# Designing a minibinder for endoribonuclease YbeY

The target is endoribonuclease YbeY from Alphaproteobacteria.

Target sequence: MDDDQVCSITGGDARVVIDLALADPAWLEDIPDAASTVERACLAALDKACRGPGLAVSLVLSDDDRVRRLNREWRTIDNATNVLSFPAIECRAGELPVPQPGLPADTAIELGDVVLARETVLREARDGAIPDEHHLSHLVVHGCLHLLGYDHEDEVGAETMEALERRVLDGLGIPDPYA

Starting binder: MRAEEAVREVLREHGLNPDVPIVVKLEYARVLSARLEERGEYMVVTRYLLSDEGEPHLVFVYIPKEDLR

Folding the sequences together gives this model.
């Protein structure tokens, strides 16, 4: 009788808040639809990876210099120069995020930040002959899954995360980035 | 205006139920514009705003259509 202390589907539908900071305006010159691209990718990742409480994510369209400084200063799990994820809560892959005690019932759980490095993202897309929007979408999904506790630290974890990335991207009409 | 009230105002202007749970990350941001769009099972309020430090943000609030009836 160790009851469910939290039942994520009992209260109702999830709400999503996506906060997109336009820290480097050159993104919109290089990818005119960057904002909608990021929005759609983020929503798709959250919808496929977690069903339950309201969620909030911050995304920052930034540049290489800022990302390099953040990477040096904080040493994120991903350690990639194209995207950094800064979880605000501890999530375990496959488990629903847990609301913080003492917050109002209608408070979304803030998952954290995903910061993207413009010049590197564009260069990688060009080098791989991948549409800019497809590569950007993949990195956003990747960053959001890190906020939800997925990682590539072992072979099982990597296979799980990559499979989920493929499913999310397939729903967006984007070819398998690991093919 | 508080960012939450900007969302409720847009809902009222469109004849939708404004008394739904709404989560707002930048509570005291300066809202420059807001619009309502339909996206599948959601209504999305998109706000263009400036943070307290003047950084531009686009903030998308997804509200299930069922909550707005």
């Amino acid at each position: 009788m160790d009851d469910d202390q939290v039942c994520s589907i009992t209260g109702g539908d999830a709400r999503v808040v996506i906060d997109l900071a336009l820290a480097d305006p050159a993104w919109l010159e290089d990818i005119p639809d960057a904002a909608s691209t990021v929005e759609r990718a983020c929503l798709a990742a959250l919808d496929k990876a977690c069903r339950g409480p309201g969620l909030a994510v911050s995304l920052v369209l930034s540049d290489d210099d800022r990302v390099r400084r953040l990477n040096r200063e904080w040493r994120t799990i991903d350690n990639a120069t194209n995207v950094l994820s800064f979880p605000a809560i501890e999530c375990r892959a496959g488990e629903l995020p847990v609301p913080q005690p003492g917050l109002p019932a209608d408070t979304a759980i803030e998952l954290g930040d995903v910061v993207l490095a413009r010049e590197t993202v564009l260069r990688e897309a060009r080098d791989g002959a991948i549409p800019d929007e497809h590569h950007l979408s993949h990195l956003v999904v990747h960053g959001c899954l890190h906020l939800l506790g997925y990682d590539h630290e072992d072979e099982v974890g990597a296979e799980t995360m990559e499979a989920l990335e493929r499913r999310v991207l397939d729903g967006l009409g984007i070819p398998d980035p690991y093919a | 205006m508080r960012a939450e009230e900007a969302v409720r105002e847009v809902l009222r202007e469109h004849g939708l139920n404004p008394d739904v749970p709404i989560v707002v990350k930048l509570e005291y941001a300066r809202v420059l514009s807001a619009r309502l769009e339909e996206r599948g099972e959601y209504m999305v309020v998109t706000r263009y705003l400036l943070s307290d430090e003047g950084e531009p943000h686009l903030v998308f609030v997804y509200i299930p259509k069922e909550d707005l009836r």

Every structure and every effect on binding described here comes from computational prediction, not from a laboratory test.

Step 1. Under I22V+L58P+F60G, predicted affinity falls far below that of the starting design. Binder L58 and F60 sit on a strand whose backbone hydrogen-bonds to target L20 and I18, while binder I22 has no steady contact. Proline lacks a backbone NH and glycine makes a strand floppy, so the pairing probably breaks. The variant cannot be placed reliably, and the start remains the running best.

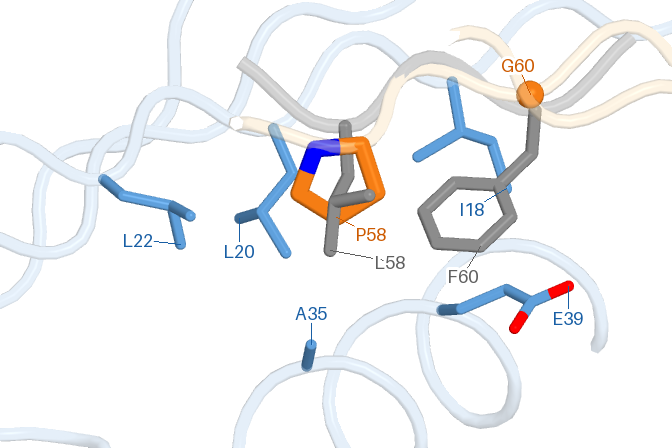
F60G and L58P on the earlier pose, with old side chains gray, new ones orange, and target I18, L20, L22, A35 and E39 blue. The close-ups each come from a single predicted structure, whose polar contacts are dashed; some don't hold up in repeat predictions, and the text doesn't count them.

Step 2. In the presence of P56Y, modelled binding appears greatly diminished. Binder P56 rests against target L22 and shares a backbone hydrogen bond with it, whereas the tyrosine variant finds no dependable pose. The larger ring may simply not fit here, and proline stays.

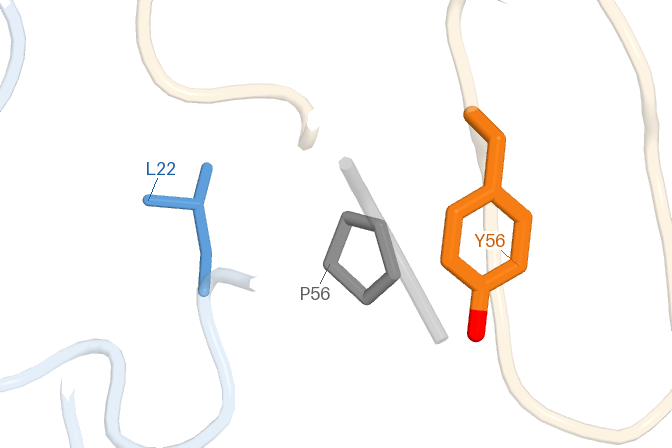
P56Y laid onto the earlier pose, beside target L22.

Step 3. Variant F60A+Y62S+E66N gives a large loss in predicted affinity. The rings of binder F60 and Y62 together cover target V16, I18, L20, E39 and L43, a mostly greasy patch that alanine and serine are probably too small to bury. Any relief from removing the negative E66 near target D13 is not enough, and no convincing complex forms.

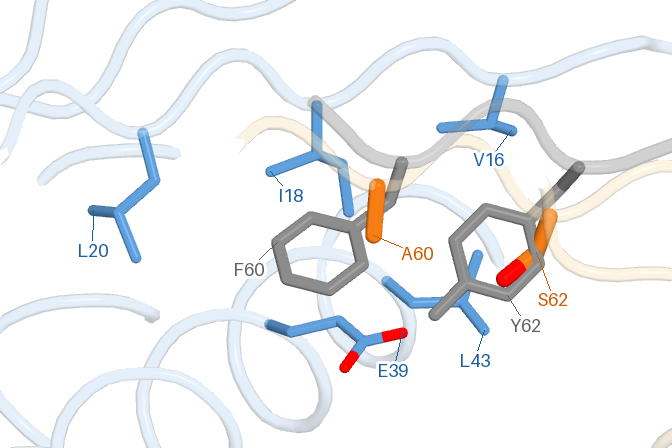
Y62S and F60A laid onto the earlier pose, with target V16, I18, L20, E39 and L43.

Step 4. The short version for H57Y+L58H+Y62K+P64W: likely much worse binding. All four mutations hit the pairing strand, replacing side chains that hydrogen-bond to target D19 and E39 or lie against target L22 and D13 through R15. With no trustworthy pose for the variant, the damage cannot be assigned to any one of them.

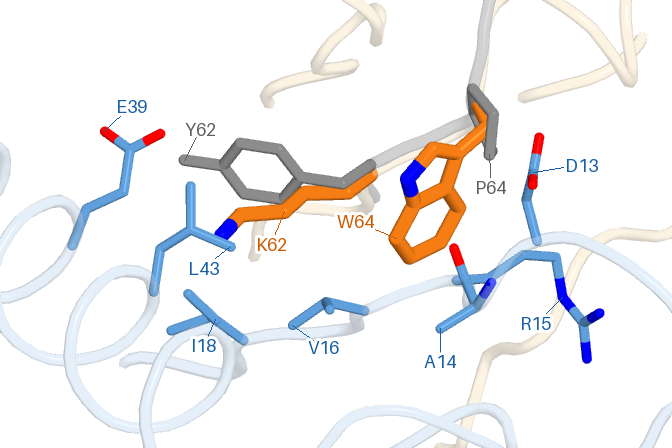
Y62K and P64W laid onto the earlier pose, with target D13 through V16, I18, E39 and L43.

Step 5. With F60V introduced, predicted affinity rises, making this the running best. Valine keeps the backbone hydrogen bond to target I18 and still touches target E39, but gives up the ring's packing on I18 and L20. A few contacts elsewhere disappear too, so contacts do not explain the gain. Valine's natural preference for strands may contribute.

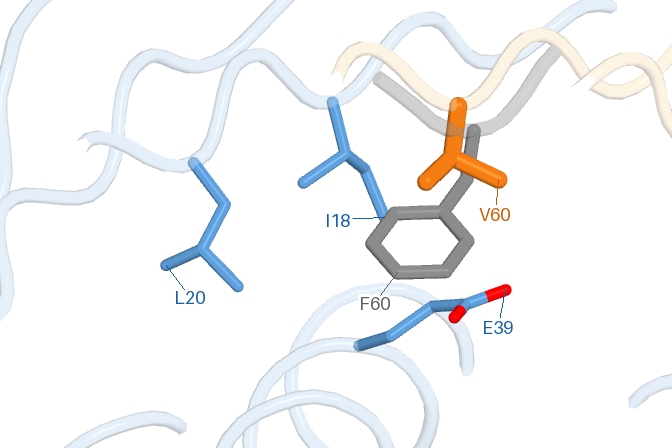
F60V beside target I18, L20 and E39.

Step 6. Under V23F+V24A+R39Y+V44A, computed affinity moves downward. Binder F23 reaches target V17 and A108, but position 24 lets go of V17, and position 44 loses a faint touch on target E39. Binder Y39 trades a salt bridge with E39 for packing on target R40 and L43, and binder Y62 loses its hydrogen bond to E39. Depriving that glutamate of polar partners may outweigh the new packing.

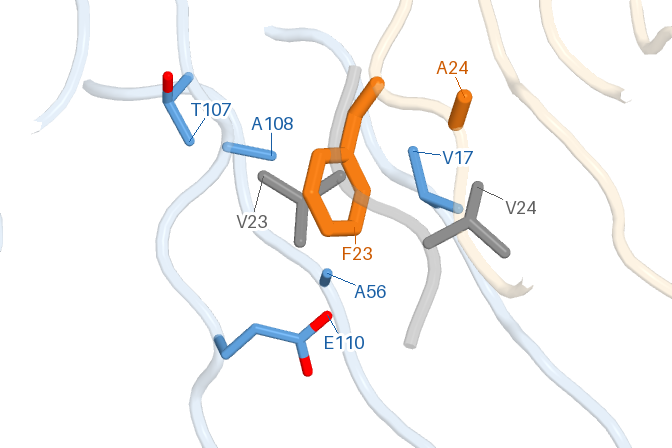
V23F and V24A with target V17, A56, T107, A108 and E110.

Step 7. In the presence of P21R+R47I+V60F, predicted binding appears enhanced, and all three mutations carry forward. Binder R21, in a loop, forms a salt bridge with target D106, while the restored F60 again covers target I18 and L20. Position 47 has no lasting contact before or after. The pose shifts, bringing binder Y42 and the backbone of Y62 onto target R15. Since valine beat phenylalanine in step 5, the returning ring cannot be assumed to drive this gain.

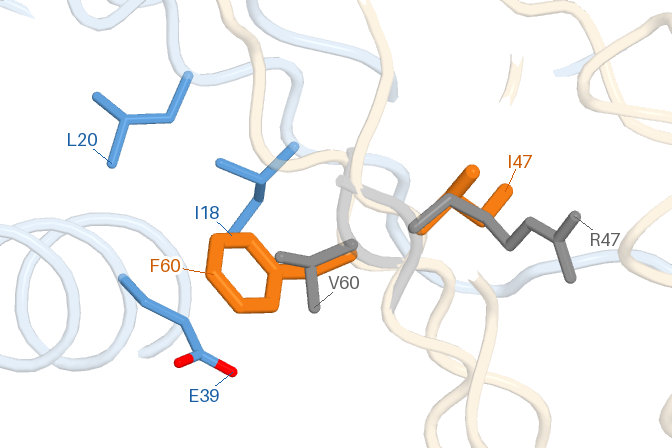
V60F and R47I, with target I18, L20 and E39.

Step 8. Variant R21P+I47K+L58I gives a loss in predicted affinity. Binder I58 keeps leucine's contacts with target L20 and L22, and K47 stays clear of the target. Binder P21 exchanges the salt bridge to target D106 for packing and a backbone hydrogen bond to target R15. As the pose shifts, binder Y42 and Y62 lose their hold on R15, which may matter more than the new salt bridge it receives from binder D67.

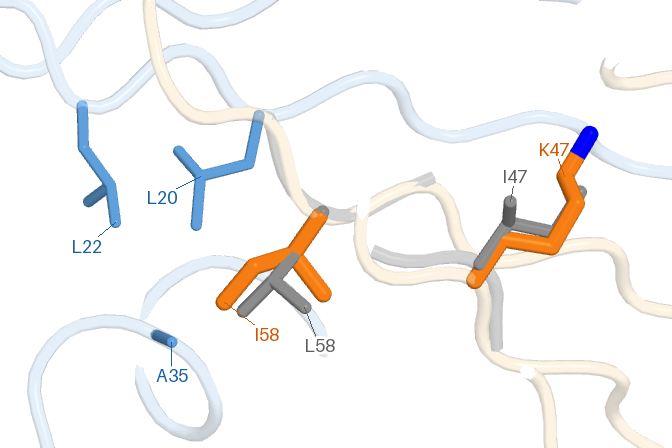
L58I and I47K, with target L20, L22 and A35.

Step 9. The short version for binder mutations D19E+H57F+L58F: likely worse binding. F58 adds packing on target L20 and A35, but F57 cannot make histidine's hydrogen bond to target D19 and only grazes its neighbors. The binder's own position 19 loses a marginal contact. In the shifted pose, binder P56 also loses its backbone bond to target L22, suggesting that the new rings loosen this end of the strand.

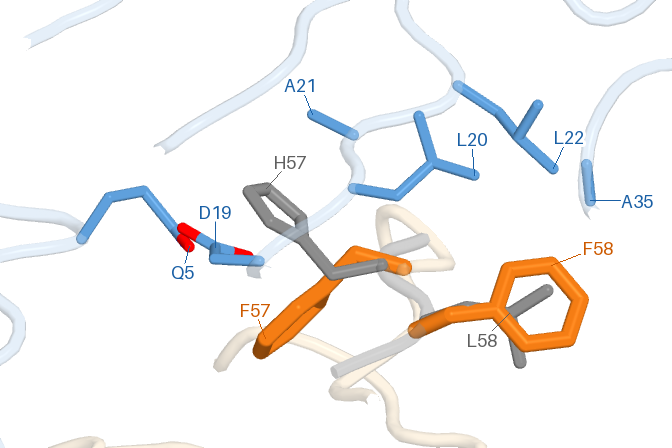
L58F and H57F with target Q5, D19 through L22, and A35.

Step 10. With P56V+H57W+F60N+Y62F introduced, expected affinity falls steeply, and no reliable pose emerges. Y62F removes the hydroxyl that bonds to target E39, F60N puts a polar group against target I18 and L20, and the other two alter the partners of target L22 and D19. Each is a plausible cause, but none is isolated.

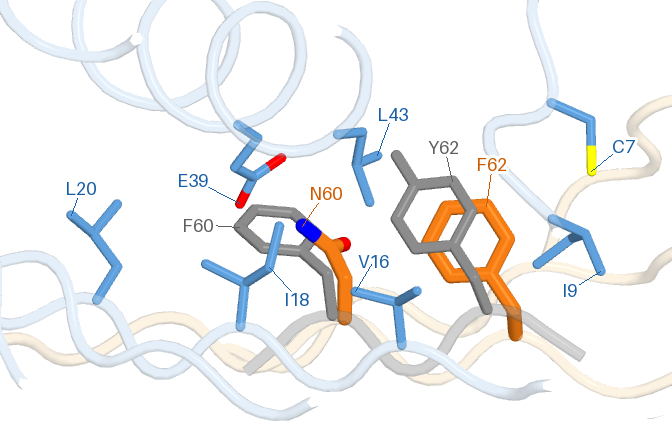
Y62F and F60N laid onto the earlier pose, with target residues including V16, I18, L20, E39 and L43.

Step 11. Under E38Q+F60R+D67E, predicted affinity moves sharply downward. The binder docks differently, with R60 making salt bridges to target E110 and D113 and a hydrogen bond to target S58. Binder positions 38 and 67 have little or no contact either way. A charged side chain probably suits the hydrophobic site of F60 poorly, and attractive contacts elsewhere do not make up for leaving it.

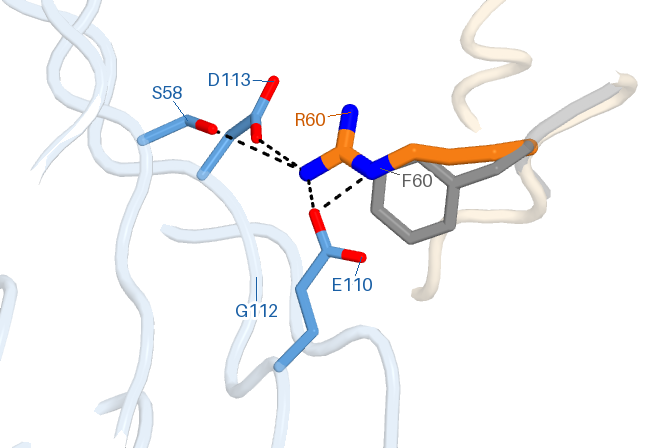
F60R with the old binder laid onto the new pose, near target S58, E110, G112 and D113.

Step 12. In the presence of L16F, modelled binding appears essentially unaffected. The pose shifts, but neither side chain at this loop position makes steady contact with the target, which fits a neutral result. The step 7 design remains the running best.

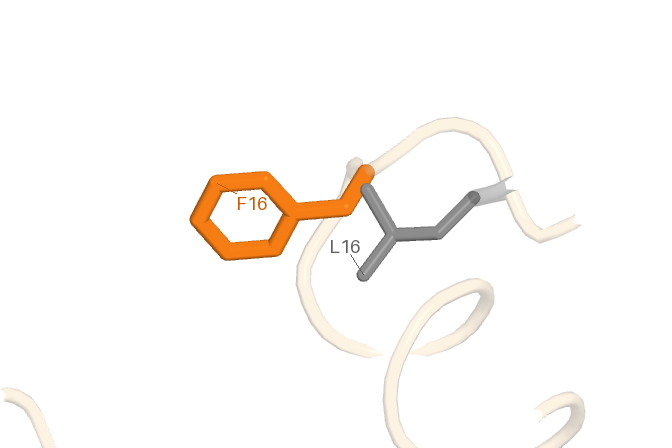
L16F, with no target residue near enough to draw.

Step 13. Variant R21N+V23L+K25R+Y42E gives a gain in predicted affinity and becomes the running best. Binder N21 gives up the salt bridge to target D106 for contacts with target T10 and D13, and binder L23 settles against target S8, I9 and A108. New salt bridges join binder R25 to target E110 and binder E42 to target R15, where the old residues only packed. Better charge matching is a plausible explanation, though this step alone cannot divide the credit.

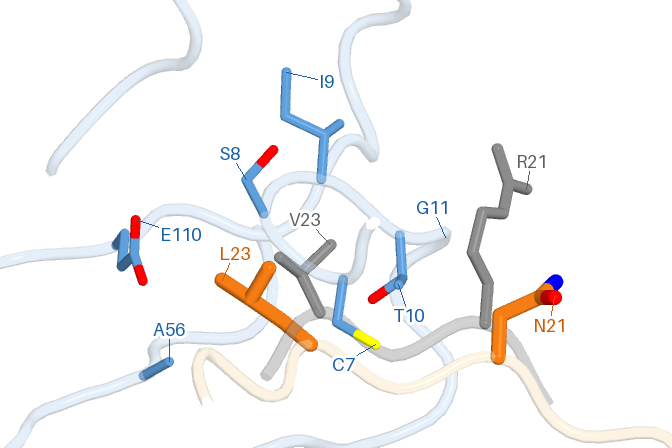
V23L and R21N with target C7 through G11, A56 and E110.

Step 14. The short version for N21R+L23V+R25K: likely no real change in binding. Binder R21 pairs with target D13 and D106, V23 touches target A108 and E110, and K25 keeps the salt bridge to E110. This variant is simply the step 7 design plus Y42E, so the tie points to E42, probably through its pairing with target R15, as the main source of the previous gain. The step 13 design is kept.

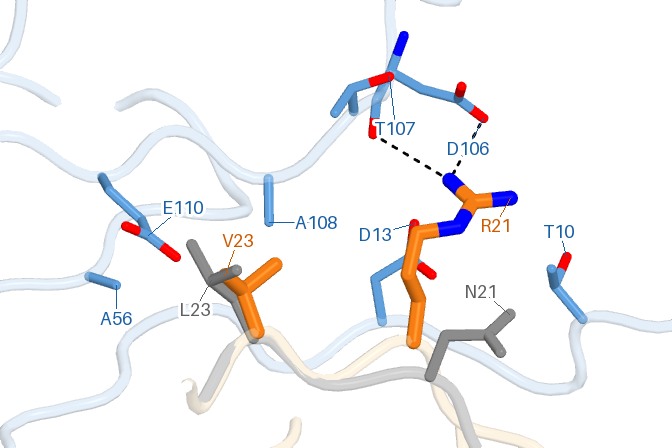
N21R and L23V with target residues including T10, D13, D106, A108 and E110.

Step 15. With D19E+V31I+H57F introduced into the binder, computed affinity falls a long way. Positions 19 and 31 hardly engage the target, so suspicion falls on F57, which still touches target A21 but loses the hydrogen bond to target D19. Binder I22, E42 and V59 lose packing as well. Indirect effects from the other two mutations remain possible.

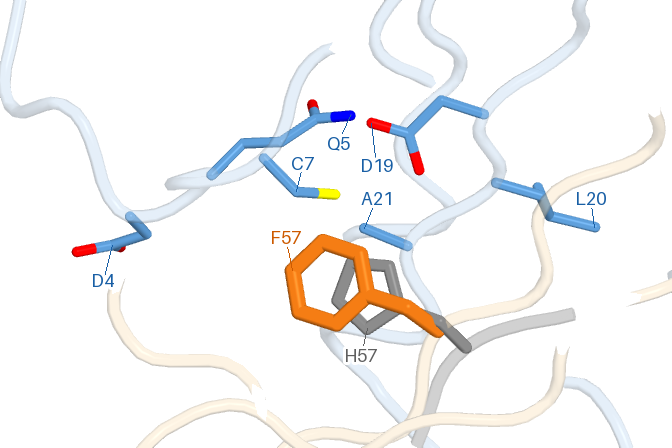
H57F with target D4, Q5, C7, D19, L20 and A21.

Step 16. Under R25T+E42Y+H57F, predicted affinity moves far downward. The mutations remove the salt bridges to target E110 and R15 along with the hydrogen bond to target D19. The binder shifts, and its loop gains backbone bonds to target S8, T10 and G12, while Y42 bonds to target D47 and F57 meets target C7. These apparently cannot replace the lost polar contacts and the pairing of binder P56 with target L22, which also breaks.

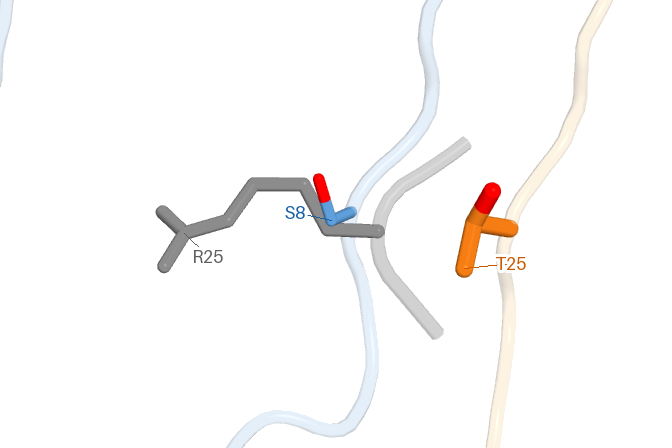
R25T with the old binder laid onto the new pose, beside target S8.

Step 17. In the presence of R25T+L26P+H57F, modelled binding appears severely diminished. Binder T25 swaps the salt bridge to target E110 for a hydrogen bond to target S58. Target D19 loses both a light touch from binder position 26 and its hydrogen bond from position 57. Binder E42 is retained but stops packing on target R15 in the shifted pose, suggesting that its contribution depends on the rest of the interface staying in place.

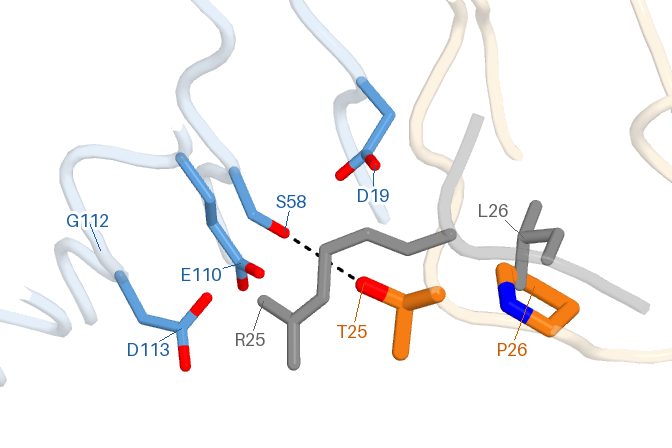
R25T and L26P with target D19, S58, E110, G112 and D113.

The overall best is the step 13 design, which is predicted to bind far better than the start and has a confidently modelled interface. Its net mutations are P21N+V23L+K25R+Y42E+R47I.

Final binder: MRAEEAVREVLREHGLNPDVNILVRLEYARVLSARLEERGEEMVVTIYLLSDEGEPHLVFVYIPKEDLR

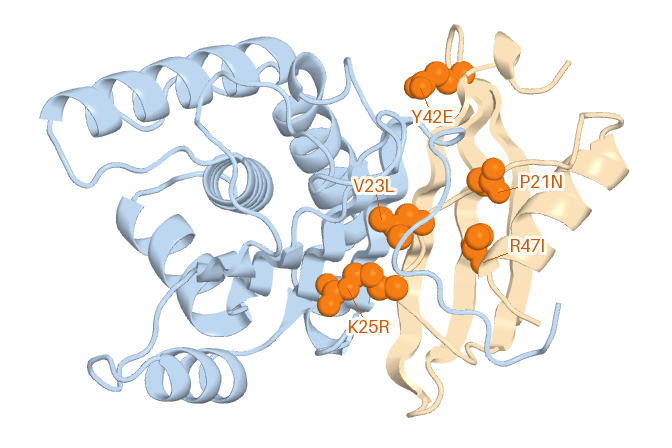
The whole final complex, with the target pale blue, the binder pale orange, and side chains that differ from the start as orange spheres.

For this target, the predictions favor a binder strand, here positions 56 to 62, that pairs backbone to backbone with target R15 through L22. They favor proline at 56, where a lone change to tyrosine is very costly, and histidine at 57 to hydrogen-bond with target D19. Every variant replacing that histidine fares worse, although none changes it alone. The same holds for leucine at 58 and for tyrosine at 62, which combines hydrophobic packing with a hydrogen bond to target E39. Position 60 does best with a hydrophobic side chain, either valine or phenylalanine.

Around the strand, the predictions favor complementary charges. The best supported is glutamate at binder 42, facing target R15. Arginine or lysine at binder 25 pairs with target E110, and the final design keeps salt bridges from binder R39 to target E39 and from binder E55 to target R66. Loop positions 21 and 23 accept more than one solution.

The changes to avoid, on these predictions, are a new proline or glycine in the middle of the pairing strand, tiny or strongly polar side chains over the hydrophobic patch, and extra aromatic packing that comes at the cost of a hydrogen bond or salt bridge.